# Mutating a minibinder against a colicin D immunity domain protein

The target is a colicin D immunity protein domain-containing protein from Acrocarpospora phusangensis.

Target sequence: MTRDGDPQDWRRLRLAWACPAQVPSGTGVARQFELMNLLVQGKISTPAFARDWLSARRTSLDNGERLRESFERAMNNVFYLLDNYSIDPSLRNPSDVSDEALIEGVRYALEDLSALDGKYRDS

The starting minibinder, 63 residues long: SREREARIAELKAILKRLEKAIARVDFDREIRGLSKEERDAIREEYEEEFRILKAELEALEAA

Here is the predicted structure of the unmutated complex.
Amino acid sequence: MTRDGDPQDWRRLRLAWACPAQVPSGTGVARQFELMNLLVQGKISTPAFARDWLSARRTSLDNGERLRESFERAMNNVFYLLDNYSIDPSLRNPSDVSDEALIEGVRYALEDLSALDGKYRDS
Amino acid sequence: SREREARIAELKAILKRLEKAIARVDFDREIRGLSKEERDAIREEYEEEFRILKAELEALEAA
């Protein structure tokens, strides 16, 4: 019996992904990464990003998905931006993370993740 | 009026706390020992409260 036939082999083996290239399709982390790219490409709004990214994070936690430190740190930085971002525009105040600051922060996180792909895909 | 403005500010503060509570409900599961179903129920309660208070806020702002 090969492990290739079990779509949940990474969970059973307790694998922690070091970079986006290692993340299986259909995972919560894969969805988070997809949403980050859609945001910086202007293909979803910031409130939609916030709702869907947090939902994907819940999926990731429920699935027991694990990330190595640098990957987890990049994702946690996005969560911290969202923690200071109001999804409802009518509730925002000047001290909140703006739409523009959220997009820029996600772009920085994507740059960090791209560097991880370079580091760990070649290893 | 000052009373109306004070209630509007109060509602906005409560609504922002509810937004954070909704986003965070899943992160304390191991500490609190709640199941996914229990967390989903709590999130749904927060979302309902949000809808109710948001309607009150909108009514006050329309007056």

On one side of the target's binding site, a helix carries L54, R57, R58, L61 and D62. The site continues across F79, L82 and D83 to a stretch from S86 to D96, where the contact residues lie in loops apart from helical S90 and L91. The binder faces this surface with two helices and their connecting loop.

All structures and binding effects described here are computed predictions, not laboratory measurements. Each mutant changes a binder residue in the best design so far and is compared with that design.

## L15H

L15, in the binder's first helix, rests against target L91. Changing it to histidine brings a large predicted loss, and the mutant cannot be placed on the target with confidence. A polar ring is probably a poor partner for the hydrocarbon side chain of L91.

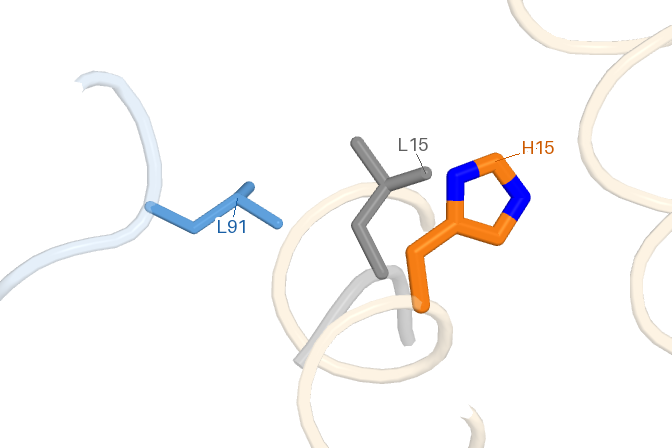
L15H beside target L91, with the old side chain in gray, the new one in orange and target residues in blue. The close-ups each come from a single predicted structure, whose polar contacts are dashed; the text follows the consensus of the predictions, so the two can differ.

## A23L

Farther along the first helix, A23 only grazes target L54. Leucine here gives a predicted gain and is carried forward. It reaches target L54, F79, L82 and D83, apparently covering a mostly hydrophobic patch that alanine is too short to fill.

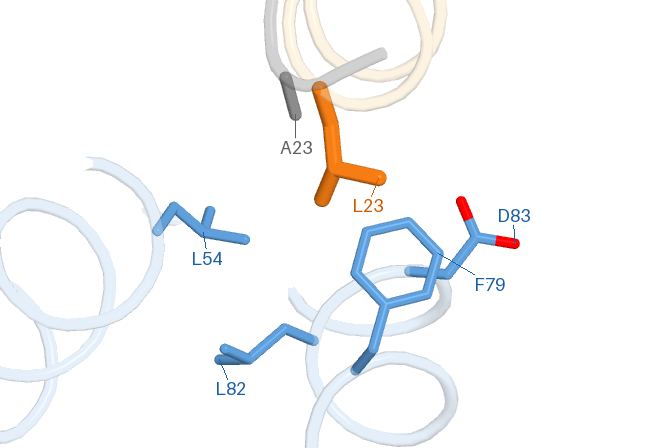
A23L with target L54, F79, L82 and D83.

## L23F

The new leucine, in contact with target L54, F79, L82 and D83, now becomes phenylalanine. The result is a predicted loss, so leucine stays. The ring keeps L54 and finds target I87 but leaves the other partners, while binder D26 gains a salt bridge to target R58. Shape seems to matter here as well as hydrophobicity.

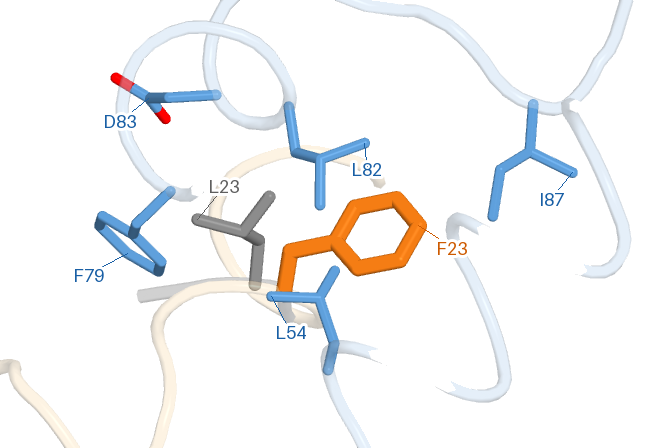
L23F with target L54, F79, L82, D83 and I87.

## F27Q

F27, in the binder's loop, lies against target R57, L61 and F79. Glutamine in its place leads to a predicted loss. It touches target L54 and R57, hydrogen bonding to R57 and the backbone of L54, but those bonds likely do not repay the lost nonpolar contact with L61 and F79.

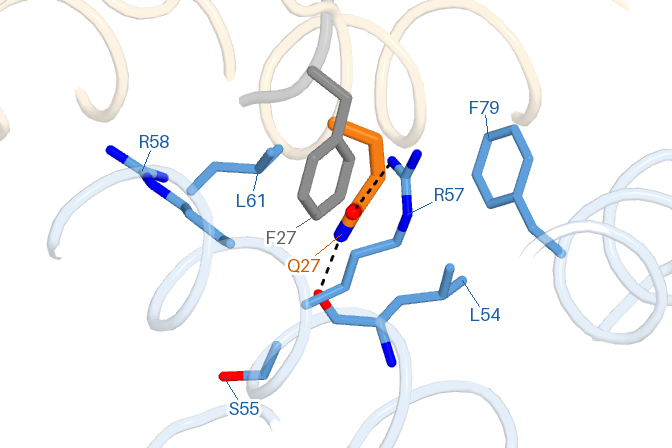
F27Q with target L54, S55, R57, R58, L61 and F79, the old binder overlaid on the new pose.

## K16R

K16, in the first helix, forms a salt bridge with target D96 and a hydrogen bond to the backbone of L91. With arginine, predicted binding is essentially unchanged, and lysine is retained. Arginine preserves both interactions and adds packing against target L91 and N93, suggesting that either positive side chain can do the job.

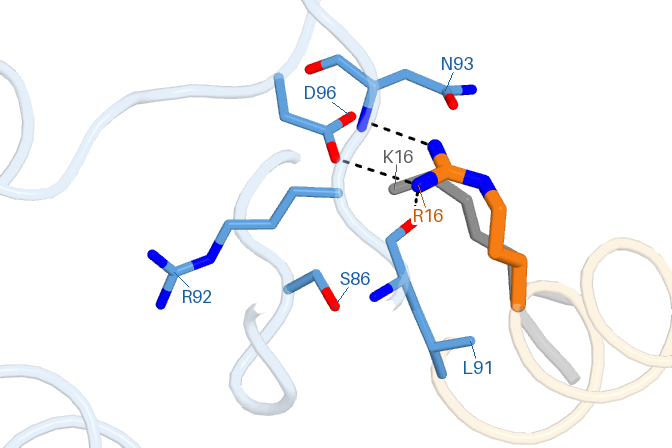
K16R with target S86, L91, R92, N93 and D96.

## R43W

R43, in the second helix, sits near another positive charge, target R58. Swapping it for tryptophan produces a large predicted loss. The tryptophan finds no lasting partner on the target, although binder D26 and D40 gain salt bridges to R58. These contacts do not explain the loss.

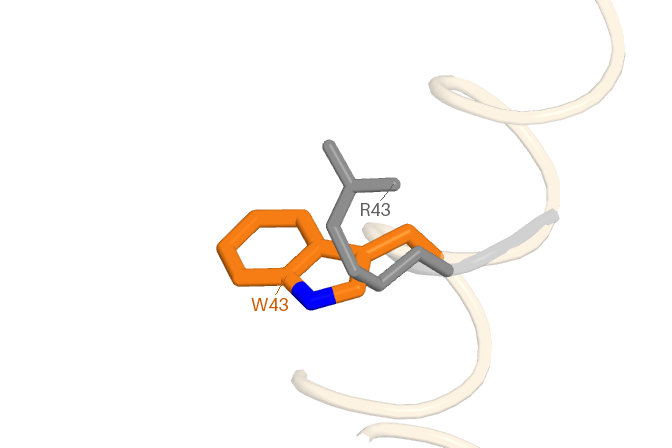
R43W with the old binder overlaid on the new pose and no target residue near enough to draw.

## R39E

This mutation reverses the charge of R39, a second-helix residue that pairs with target D62. The predicted loss is large, and no reliable binding arrangement emerges. Removing the salt bridge is a likely cause, perhaps compounded by repulsion between glutamate and D62.

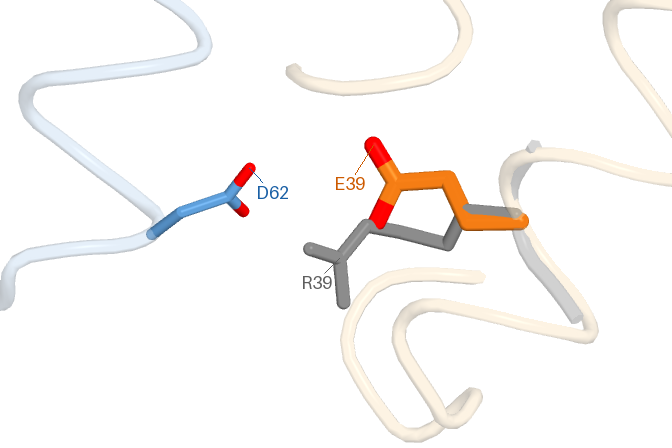
R39E near target D62, with the mutant overlaid on the earlier design's pose.

## E19F

E19, in the first helix, touches target S86 and L91 and hydrogen bonds to S86 and the backbone of D88. Phenylalanine causes a large predicted loss, leaving the binder's placement uncertain. The ring cannot accept hydrogen bonds as glutamate does, which probably costs the binder its hold on this target loop.

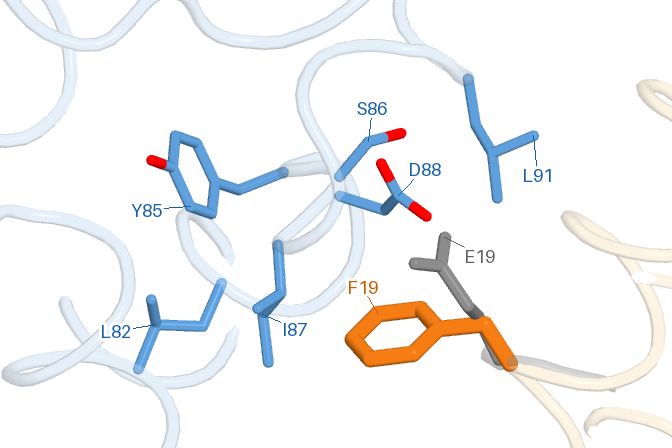
E19F with target L82, Y85, S86, I87, D88 and L91.

## R39P

R39, the salt bridge partner of target D62, becomes proline. A large predicted loss follows. Proline makes no stable contact with the target, though binder R29 now pairs with D62. As with glutamate, losing the arginine may be the problem, and proline may also disturb the helix.

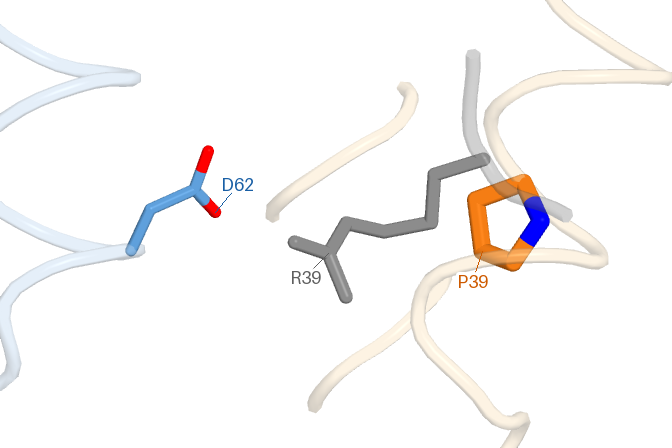
R39P with target D62.

## D26V

In the binder's loop, D26 lies against target R58. The valine mutant shows a large predicted loss and has no dependable docking position. A negative charge likely suits the neighborhood of R58, and valine's branched side chain may also favor a different loop shape.

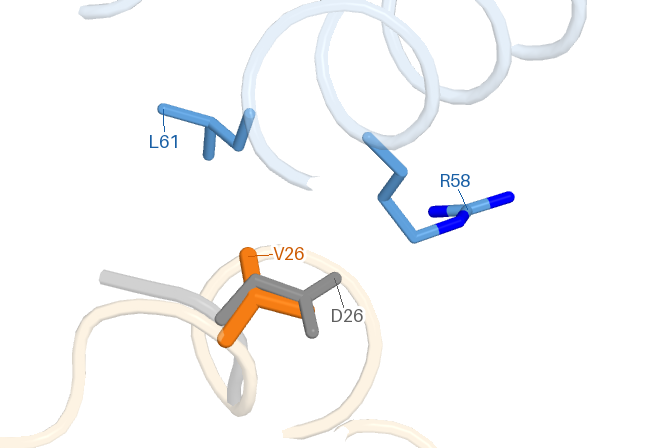
D26V near target R58 and L61, with the mutant overlaid on the earlier design's pose.

## F27Y

Tyrosine adds a hydroxyl to loop residue F27, whose ring meets target R57, L61 and F79. This comes out as a predicted loss. The ring still meets R57 and F79 but no longer L61. Both tyrosine and glutamine give up that leucine, which suggests a preference for a fully nonpolar side chain.

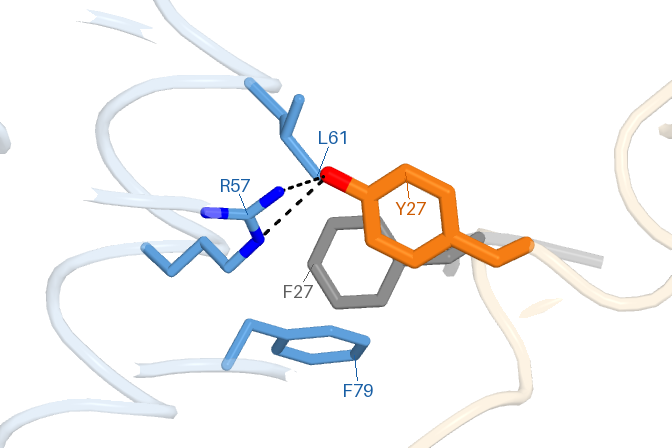
F27Y with target R57, L61 and F79.

## K54M

Binder K54, in the second helix, makes a salt bridge with target D88 and a hydrogen bond with S90. Methionine yields neither a clear predicted gain nor a loss, so lysine remains. The new side chain only brushes target D88 and L91. The lysine's polar contacts may be worth little because water competes for them.

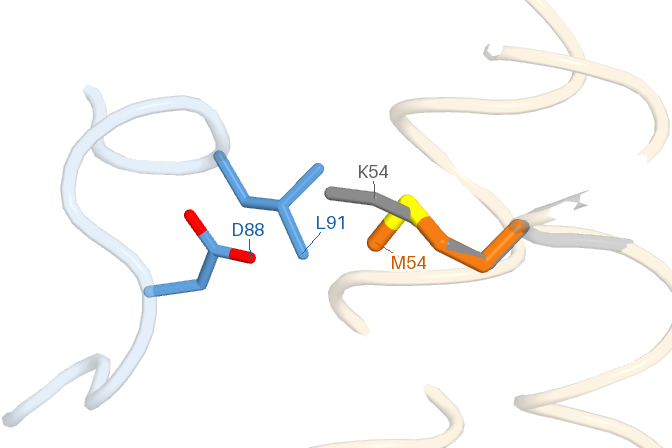
K54M with target D88 and L91, the old binder overlaid on the new pose.

## F50T

From the second helix, F50 presses on target L91. Shrinking it to threonine results in a large predicted loss. Threonine has no persistent target contact, and a new salt bridge from binder D26 to target R58 does not compensate. The ring probably helps binder L15 form a hydrophobic cradle for L91.

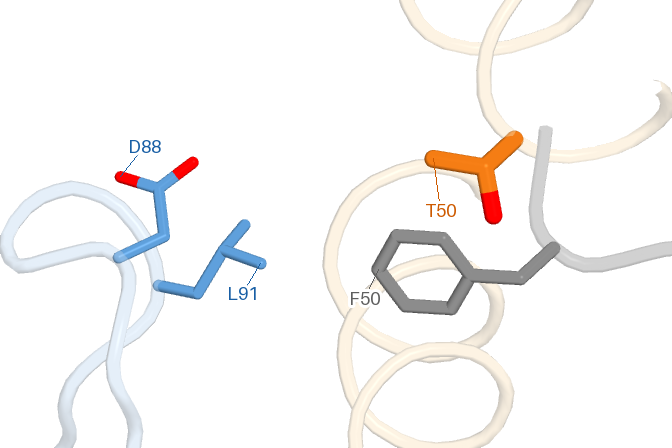
F50T with target D88 and L91.

## E19R

Arginine replaces E19, the hydrogen bond partner of target S86 and the D88 backbone. The mutant suffers a large predicted loss. Arginine merely skims target L54 and I87, while binder K20 gains a hydrogen bond to target N84 and binder D26 trades target R58 for L61. The missing hydrogen bond acceptor is again the likely cause.

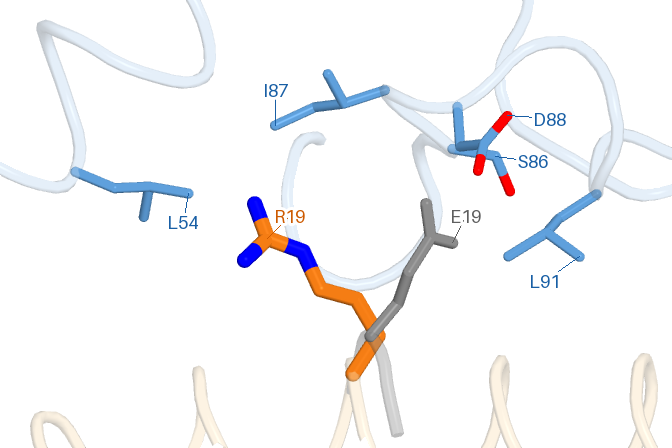
E19R with target L54, S86, I87, D88 and L91.

## E19K

The same glutamate, bonded to target S86 and the D88 backbone, now becomes lysine. This too is a large predicted loss. The binder shifts, and the lysine hydrogen bonds to the backbones of target L82 and Y85. Binder K12 picks up the target's S90 backbone, and binder K20 engages target D83 and N84. None of this appears to replace glutamate's fit to the loop.

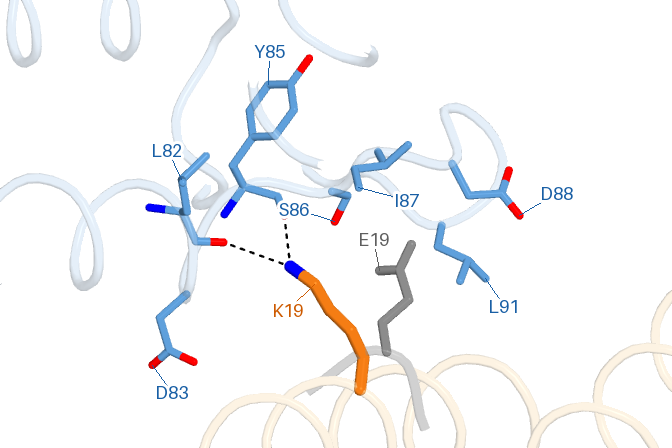
E19K with target L82, D83, Y85, S86, I87, D88 and L91.

## K12N

K12, in the first helix, leans on target L91. Asparagine brings a predicted loss and hardly reaches that leucine. Lysine's long hydrocarbon stem probably supplies packing that a short polar side chain cannot.

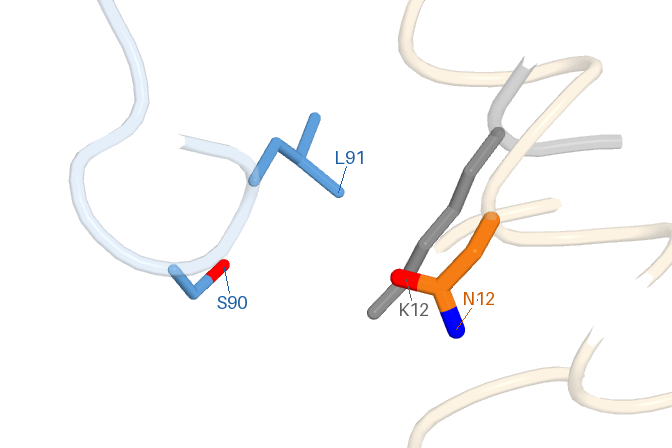
K12N with target S90 and L91.

## K36Y

K36, in the second helix, sits against target D62. With tyrosine there is a large predicted loss, and the complex has no trustworthy arrangement. A flexible positive side chain plausibly suits this acidic neighbor better than a bulky neutral ring.

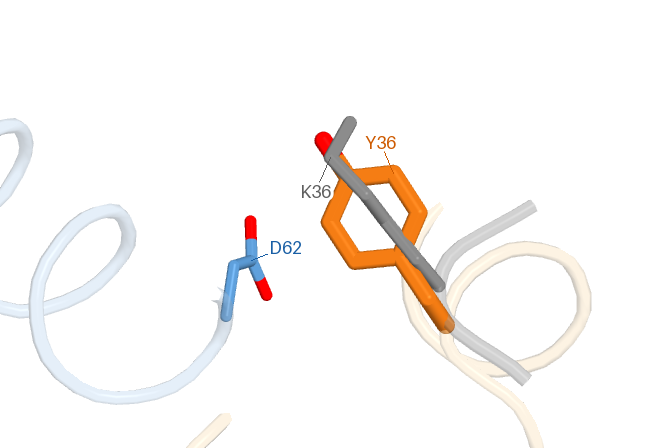
K36Y with target D62.

## K20A

K20, in the first helix, makes only glancing contact with target D83 and N84. Trimming it to alanine gives a predicted gain, and the mutation joins A23L in the best design so far. Alanine has no regular contact with the target, so the contacts offer no clear explanation. Its strong preference for helices may help.

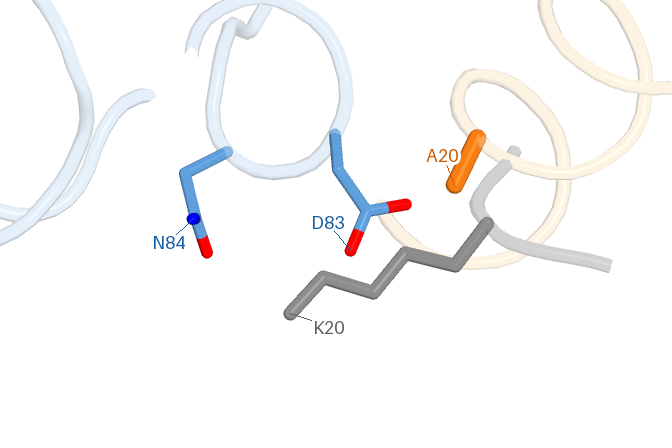
K20A with target D83 and N84.

## R24F

R24, in the first helix, lies against target D83, forms a salt bridge with it, and hydrogen bonds to the backbones of L82, D83 and Y85. Exchanging it for phenylalanine delivers a predicted gain, and the mutation is kept. The ring settles against target L54, F79, L82 and D83. Burying this patch is apparently worth more than arginine's polar network.

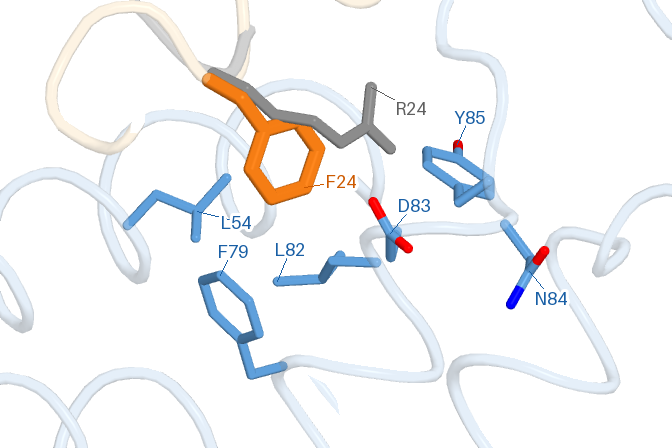
R24F with target L54, F79, L82, D83, N84 and Y85.

## A23L+K20A+R24F

The best design overall carries these three mutations, with a large predicted gain over the start and a confidently modelled interface.

Final sequence: SREREARIAELKAILKRLEAAILFVDFDREIRGLSKEERDAIREEYEEEFRILKAELEALEAA

Binder F24 now occupies the patch that L23 first reached, while L23 lies against target A50, R51, L54 and I87. Binder F27 spans target L54, R57, R58, L61 and F79, and the backbones of binder D26 and R32 hydrogen bond to target R58.

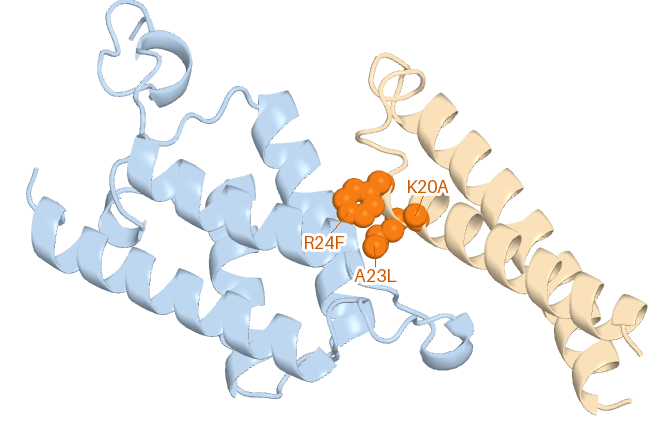
The final complex, with the target in pale blue, the binder in pale orange and side chains that differ from the start as orange spheres.

## What this target wants from a binder

The predictions favor hydrophobic cover in two places. Around target L54 and F79, they prefer leucine at binder position 23 and phenylalanine at 24 and 27, and disfavor phenylalanine at 23 or polar groups at 27. Around target L91, they favor binder L15, F50 and the long stem of K12 over the shorter or more polar replacements tried.

Between these patches, binder position 19 does best as glutamate, accepting hydrogen bonds from the target loop at S86 to D88. Aromatic or positive side chains there bring large predicted losses. The predictions also favor aspartate at 26, beside target R58, and alanine at 20. They tolerate lysine or arginine at 16 and lysine or methionine at 54.

Binder K36, R39 and R43 are best left alone, since every replacement tried gives a large predicted loss. Their role is uncertain, however, as none makes a clearly favorable target contact in the final model.